Scientist: The target is a GGDEF domain-containing protein from Halarsenatibacter silvermanii, possibly just one domain of it, and the binder is a 65-residue minibinder.
Target sequence: MADIGKDIETSAEKSTEKLNKSGKDKLKTALSMEINRSMRADLSFTLMKIYLPQNLEQEEMRSVKDNITGKIRSIDQIYFLAENIYAFLLPLTDLEGSEVFLDKMKTIVEDNTSLEKESVEREFIIFPQDVVEEDNASPQKQSEYREKMIENIDLE
Starting binder sequence: MLTAEERLEIYRETVRLWDEIRRLRRIENRTAEQDAEIERLKRARRRLIEMLGGKLNGKMRIPAQ

Predicted complex (target, then binder):
């Protein structure tokens, strides 16, 4: 009766019939789409990974996950790469915006665990300035930009 | 060997240079002097990227401040 809904446990998707995919595969697909969108709009977006210490209790980890999911923008996407590793696709987000987002995430972690903000580590890469050598992105290099972002943020 | 703080500072400068290049590129009727400035800024930015080890955003894990 509700079998389709049980296959999708996290962030909203376009359809509940989607087969369970690794967060990495879903993120790679979304990344391609966001590169295309951002090139057309001449805008920046941020891909950020956040690492939490693995010593958190399951209840704490769940509390952090729920609070992060409830507090990101509707246009933001969250991907669970591992129990303690979250990836965020943040449209319309430059360096200043990424720093604001990180501080919000650190505050959520501090508020919901015994961890200090310094326990949160991050990696990030910003399209286009971190992957485009020229001053303009080239549509012909779209796959190259995607692969560079994947490589620099260790998605494999 | 650069400290994490020094690396972040250099990275922020690469971003400022990229923004300035973009600002100049948006000028509709650029002079030859403005085009030359774009090229100078691109070279300066490449030098900063080389200081970071030739990789932009070389996996900077930055502790909370």
How does this starting design sit on the target?

Colleague: Everything here, structures and binding outcomes alike, is a model's output; none of it has been measured. In the model, the binder's first helix lies along the target. Y11 packs on the target's L95, F124 and D130, V15 also reaches L95, and W18 covers P128 and Q129. Arginines on the same helix meet target acids: R12 pairs with E99, R22 and R26 with D42, and R25 with D135. From the second helix, R45 hydrogen-bonds to the backbone of Q129. The tail then runs along the target strand holding E121 to I126, where K59 pairs with D154 and R61 with E121.

Scientist: First design: W18R and R22N, both on helix 1. True or false: it would outperform the best design so far in binding the target?

Colleague: False; it is predicted to underperform, so the starting design stays the best. W18 packs on the target's P128 and Q129, and R22 pairs with D42. The model finds no reliable placement for the variant, so its new contacts can't be read. A likely reason is the loss of a broad aromatic surface and of a positive charge facing an acid, though the pair can't be separated.

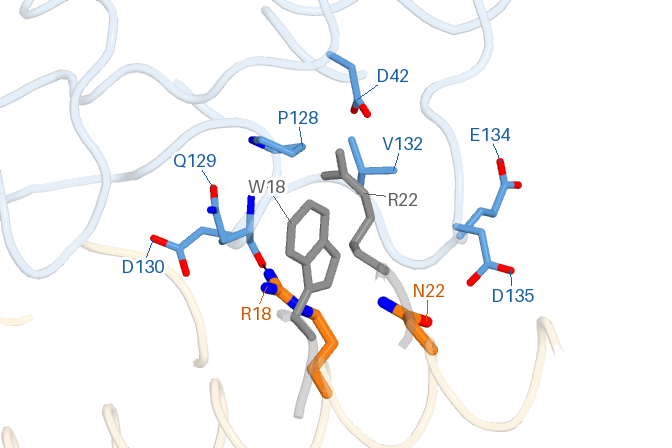
Close-up of W18R and R22N, with the old side chains gray, the new ones orange and target residues, including D42, P128 and Q129, in blue. The close-ups each come from a single predicted structure, whose polar contacts are dashed; a bond that most other predictions lack is treated as absent in the text.

Scientist: Next, R25K on helix 1 with L56V in the loop before the last strand. Tell me whether this affects how the binder binds the target.

Colleague: It seems to: predicted binding weakens, and neither substitution is kept. R25 packs on the target's D135 and pairs with its charge, while L56 packs on D130. Lysine keeps the positive charge and valine stays hydrophobic, so the old contacts don't explain the drop. The variant's own pose is too uncertain to help.

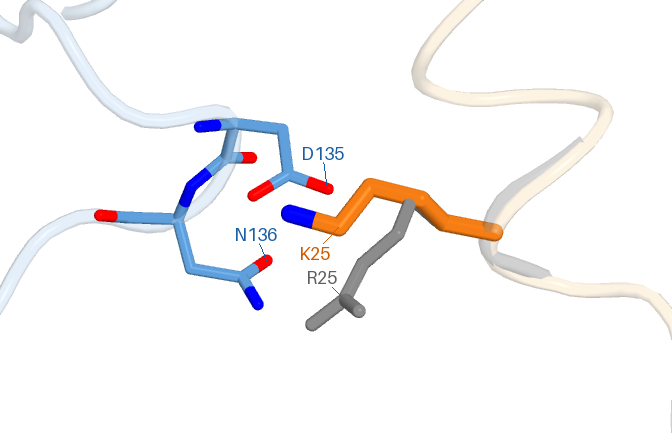
Close-up of R25K, with the variant laid onto the earlier design's pose, beside target residues D135 and N136.

Scientist: Now I38S on helix 2 and A64Y near the end of the tail. Would the binder bind better or worse?

Colleague: Neither; it should be similar, and the best design so far stands. I38 has no steady contact with the target, and neither does S38. A64 packs on the target's K106 and K117, whereas Y64 only grazes K106 and E118. Elsewhere, R22 picks up a hydrogen bond to the backbone of D42. Both positions probably sit at the margin of the interface.

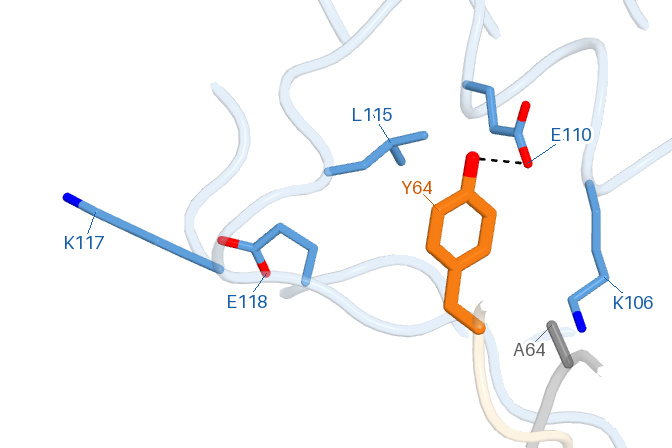
Close-up of A64Y near target residues K106, K117 and E118.

Scientist: Then R45Y on helix 2 together with M60D on the tail's strand. Might this variant be expected to bind the target more poorly?

Colleague: Yes, poorer binding is expected, so both residues revert. R45 hydrogen-bonds to the backbone of the target's Q129, and M60 lightly touches R122, E123 and F124. No dependable pose emerges for the variant. Aspartate brings a negative charge close to E123 and the greasy F124, a plausible problem, but the loss of R45 could matter just as much.

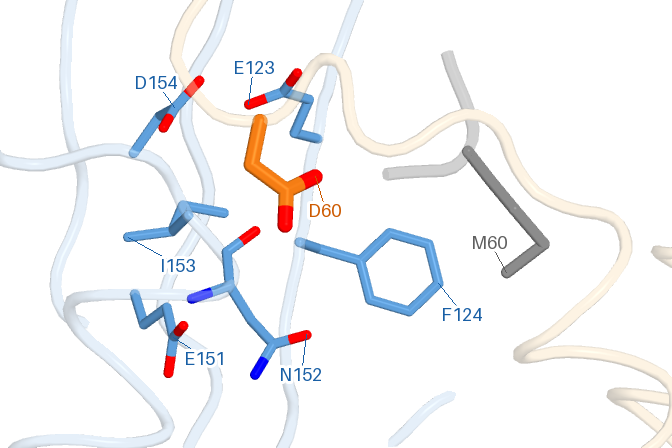
Close-up of M60D, with the variant laid onto the earlier design's pose, near target residues E123, F124 and D154.

Scientist: Y11N on helix 1 with R61Q on the strand. Should this pair go into the affinity-maturation round?

Colleague: No; it seems to undermine predicted binding, and the best design so far is unchanged. Y11 packs on the target's L95, F124 and D130 and hydrogen-bonds to D130. R61 pairs with E121 and packs on Y51 and E123. The pair removes an aromatic ring from one site and a positive charge from the other, which may explain the loss without saying which counts more.

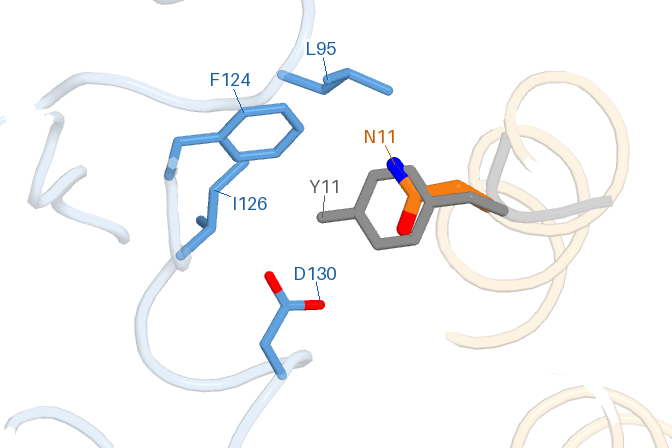
Close-up of Y11N, with the variant laid onto the earlier design's pose, beside target residues L95, F124 and D130.

Scientist: R25K again, this time with L56P. Does the binder become less sticky toward the target?

Colleague: Yes, less sticky, by prediction, and the pair is dropped. The contacts at stake are again R25 with the target's D135 and L56 with D130, and again the variant has no trustworthy pose. Proline stiffens the loop, which might hurt, but R25K comes along here too, so the blame can't be assigned.

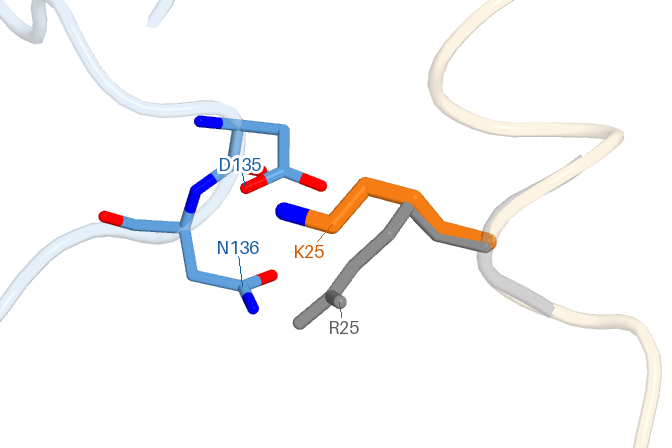
Close-up of R25K, with the variant laid onto the earlier design's pose, and target residues D135 and N136.

Scientist: A single substitution now, N57F in the loop. True or false: it would outperform the best design so far?

Colleague: False; the two are predicted to tie, and N57 stays. N57 hydrogen-bonds to the backbone of the target's F124 and packs on F124 and I125. F57 gives up the hydrogen bond and the I125 contact but still packs on F124. Ring-on-ring hydrophobic contact may make up for the lost polar one.

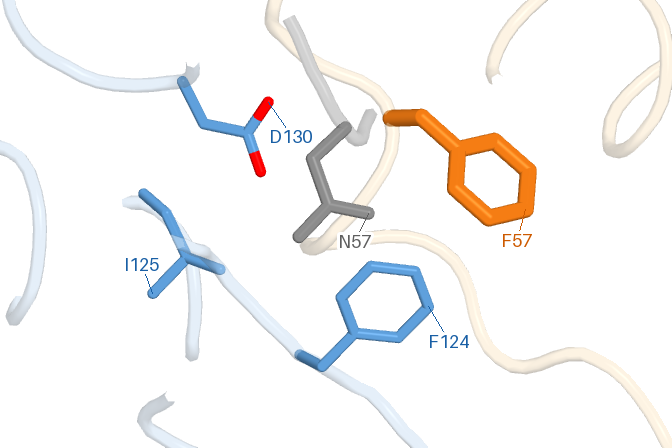
Close-up of N57F beside target residues F124, I125 and D130.

Scientist: W18V on helix 1 and R61Y on the strand. Does this affect how the binder binds?

Colleague: It seems to: binding weakens in the model, and the best design so far holds. W18 covers the target's P128 and Q129, and R61 pairs with E121. Valine offers far less surface than tryptophan, and tyrosine has no positive charge for the acid. Either could be the cause, and with no confident pose the contacts can't decide.

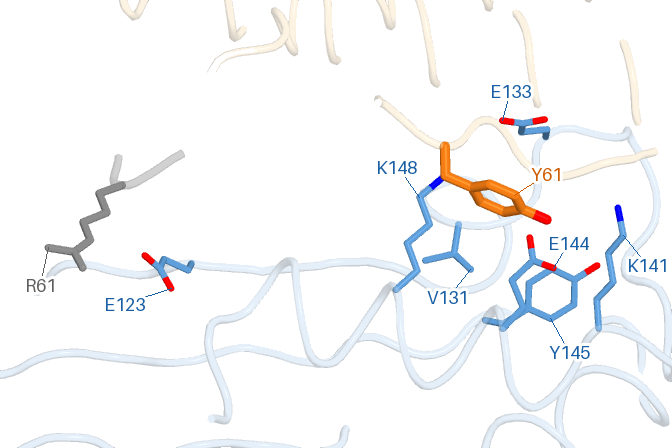
Close-up of R61Y, with the variant laid onto the earlier design's pose, near target residues E123, V131 and E133.

Scientist: I21P, in the middle of helix 1, with K59Q in the loop. Better or worse after that?

Colleague: Worse, apparently, on the model's ranking, so neither is carried forward. I21 only brushes the target's D135, while K59 packs on E123 and D154 and pairs with D154. Proline tends to disrupt a helix, and this helix carries much of the interface, so I21P is a reasonable suspect. K59Q isn't cleared, though, since the two arrive together.

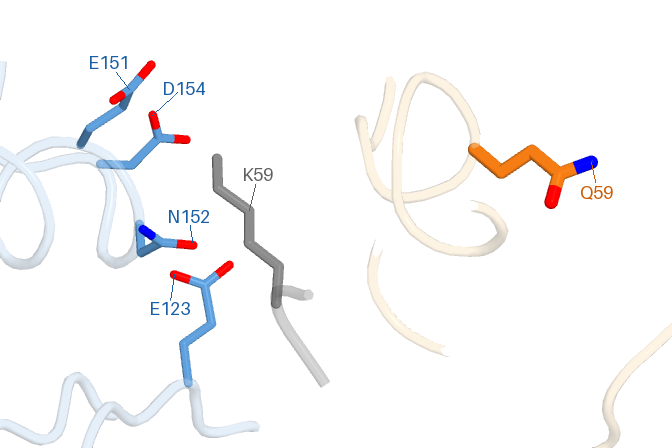
Close-up of K59Q, with the variant laid onto the earlier design's pose, beside target residues E123 and D154.

Scientist: R26H on helix 1 plus L56Y in the loop. Might this variant bind more poorly?

Colleague: No; predicted binding should be similar, and the best design so far remains in place. R26 pairs with the target's D42, and H26 still hydrogen-bonds to it. L56 packs on D130, which Y56 only skims. Keeping a polar link to D42 probably helps the variant hold level.

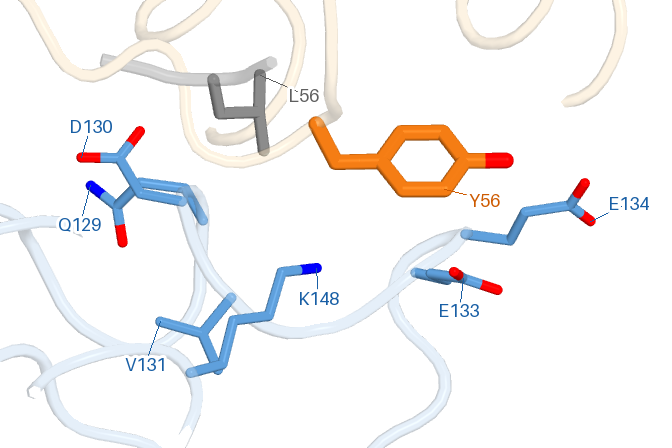
Close-up of L56Y near target residues Q129, D130 and V131.

Scientist: Y11K on helix 1 and A64L in the tail. Should these go into the affinity-maturation round?

Colleague: Optional; predicted binding seems unaffected, and neither is adopted. K11 loses the tyrosine's contact with the target's L95 but pairs with D130, packs on F124 and hydrogen-bonds to the F124 backbone. L64 has no steady contact. V15 now reaches Q129 and W18 reaches D135. Lysine's charge suits D130, which may offset the lost ring.

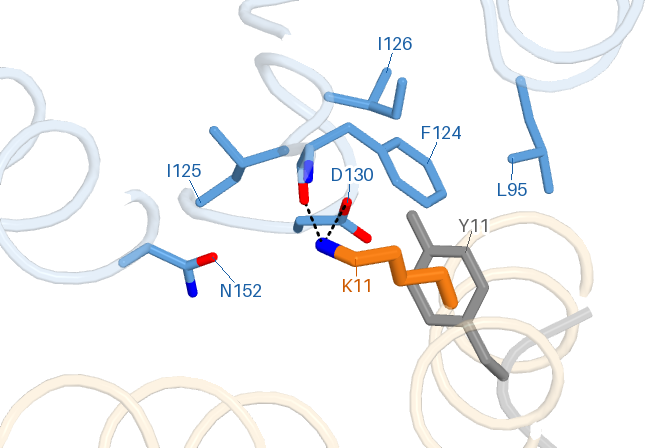
Close-up of Y11K beside target residues L95, F124 and D130.

Scientist: R61I on its own. Does the binder become less sticky?

Colleague: Yes, less sticky, the model says, and R61 stays. This time the loss belongs to position 61 alone. R61 pairs with the target's E121 and packs on Y51 and E123. Isoleucine can't answer those acids with a charge, the likeliest reason, though the variant's pose is unclear.

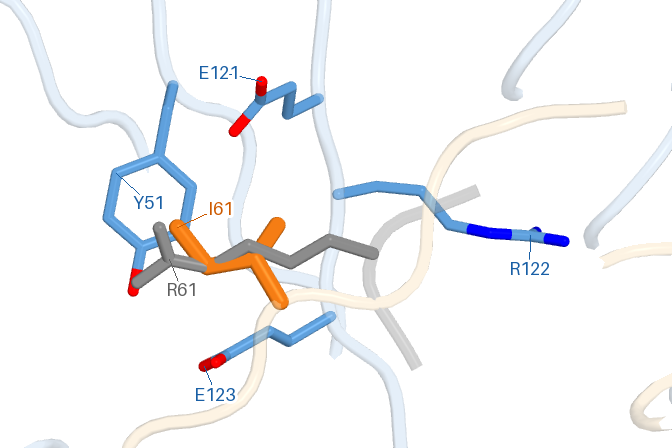
Close-up of R61I with target residues Y51, E121 and E123.

Scientist: I38Y on helix 2 with M60I on the strand. True or false: this outperforms the best design so far?

Colleague: False; a tie is predicted, and both substitutions are set aside. I38 has no steady contact, whereas Y38 packs on the target's D135 and hydrogen-bonds to it. M60's light touch on R122, E123 and F124 disappears with I60. R22 gains a hydrogen bond to the D42 backbone, and R25 packs on N136. The new contacts bring no predicted benefit, and nothing in them says why.

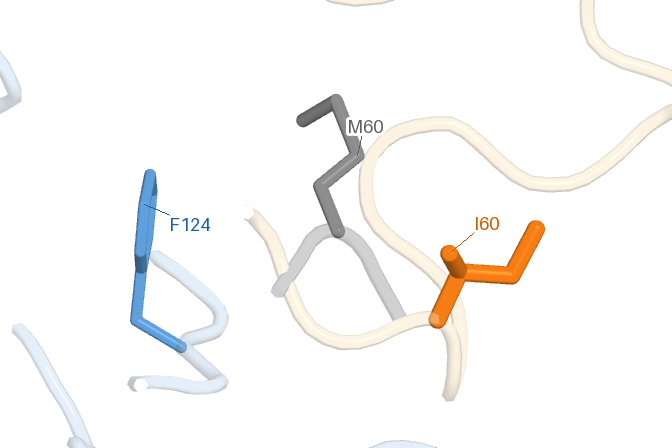
Close-up of M60I beside target residue F124.

Scientist: R61H, alone. Does it affect binding?

Colleague: It seems to: predicted binding weakens, so arginine stays at 61. The partners at stake are the target's E121, E123 and Y51. Histidine is shorter than arginine and mostly uncharged at neutral pH, so it probably answers E121 less well. The model gives no firm pose to check that against.

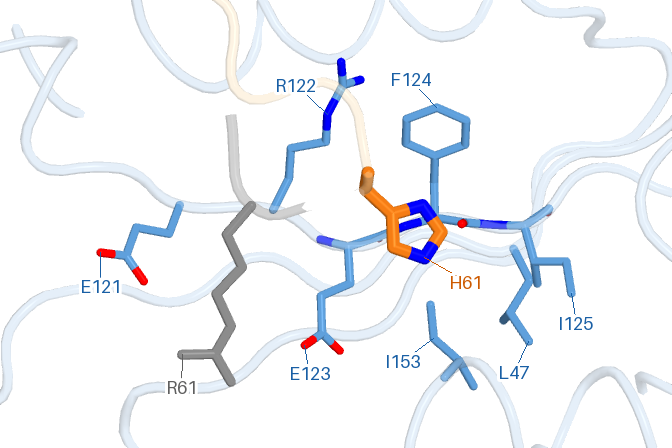
Close-up of R61H, with the variant laid onto the earlier design's pose, near target residues E121, E123 and F124.

Scientist: D19R and R25N, both on helix 1. Better or worse?

Colleague: Better, by prediction, and both substitutions enter the best design so far. D19 has no steady contact, but R19 pairs with the target's D94 and E96. N25 gives up the salt bridge to D135 and only grazes it and E134. W18 also gains a hydrogen bond to the V132 backbone. Swapping a negative charge for a positive one near two acids is the likely gain, though the pair isn't separated.

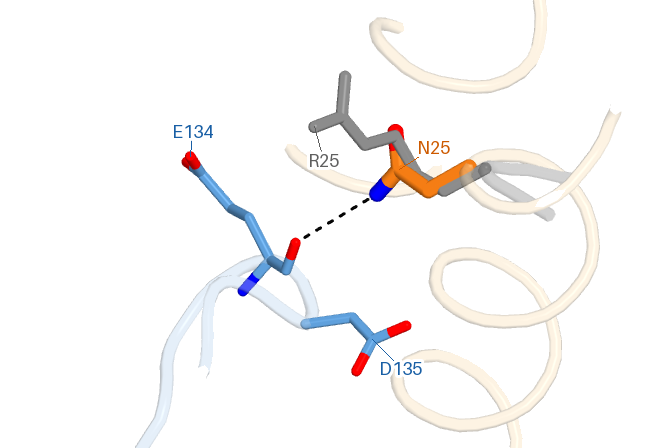
Close-up of R25N, with the old binder laid onto the new pose, beside target residues E134 and D135.

Scientist: From that new best, K59W in the loop. Might it be expected to bind more poorly?

Colleague: No; it should bind far better, a large predicted gain, and W59 is carried forward. In this background K59 packs only on the target's E123. W59 packs on L47, M48, K49, E123, F124, I125 and I153, and hydrogen-bonds to the D154 backbone. Y11 also reaches I126, R26 pairs with D135, and M60 pairs backbone to backbone with F124. The W18 hydrogen bond and R22's salt bridge to D42 disappear. A large aromatic side chain on a largely hydrophobic patch is the likely reason, and no other substitution shares the credit.

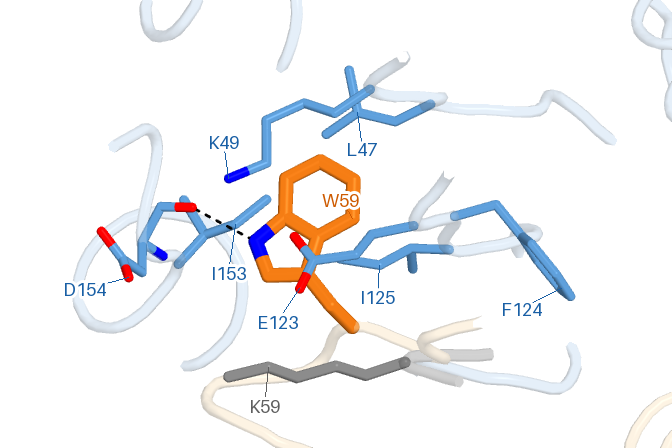
Close-up of K59W among target residues L47, F124, I125 and I153.

Scientist: Building on that, V15T on helix 1 and M60Y on the strand. Should they go into the affinity-maturation round?

Colleague: Yes; together they seem to boost predicted binding, and both are kept. V15 packs on the target's L95; T15 does too, and adds packing and a hydrogen bond to Q129. Y60 keeps the backbone pairing and packing with F124 and extends to D130. Y11 gains a hydrogen bond to Q129. The added polar and aromatic contacts probably help, but how much each substitution contributes is unknown.

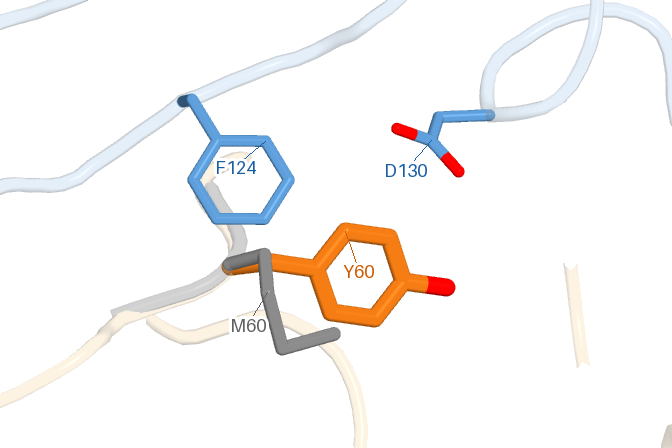
Close-up of M60Y beside target residues F124 and D130.

Scientist: So which design is best overall, and what does it carry?

Colleague: This last one, with V15T, D19R, R25N, K59W and M60Y. It is predicted to bind far better than the starting design, with a confident modelled interface.
Final binder sequence: MLTAEERLEIYRETTRLWREIRRLNRIENRTAEQDAEIERLKRARRRLIEMLGGKLNGWYRIPAQ

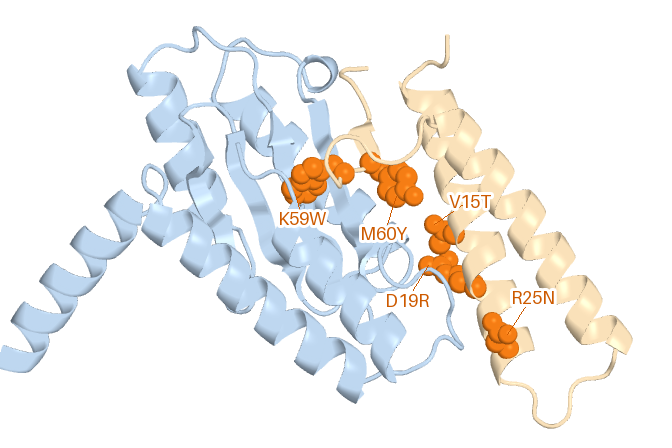
The whole final complex, with the target pale blue, the binder pale orange and the side chains that differ from the start shown as orange spheres.

Scientist: What does this target want from a binder?

Colleague: The predictions favor a large aromatic at 59, over the target's hydrophobic patch around L47, F124, I125 and I153; that is the clearest gain. They also favor arginine at 61, facing E121: isoleucine and histidine each weaken binding alone, and glutamine and tyrosine do so in pairs. Lysine there is untested.

On helix 1, arginine at 19 suits D94 and E96, though its gain comes with R25N. That same design suggests R25 is dispensable, even though R25K appears in two weaker pairs. Tryptophan at 18 looks worth keeping over P128 and Q129, as both replacements sit in weaker pairs. Position 11 accepts tyrosine or lysine, while asparagine appears only in a weaker pair. Threonine at 15 and tyrosine at 60 help as a pair.

Positions 38, 57 and 64 look tolerant of the changes tried. What to avoid is losing the positive charge at 61 and, more tentatively, placing an acid at 60 or a proline within helix 1, since those two were only seen alongside other substitutions.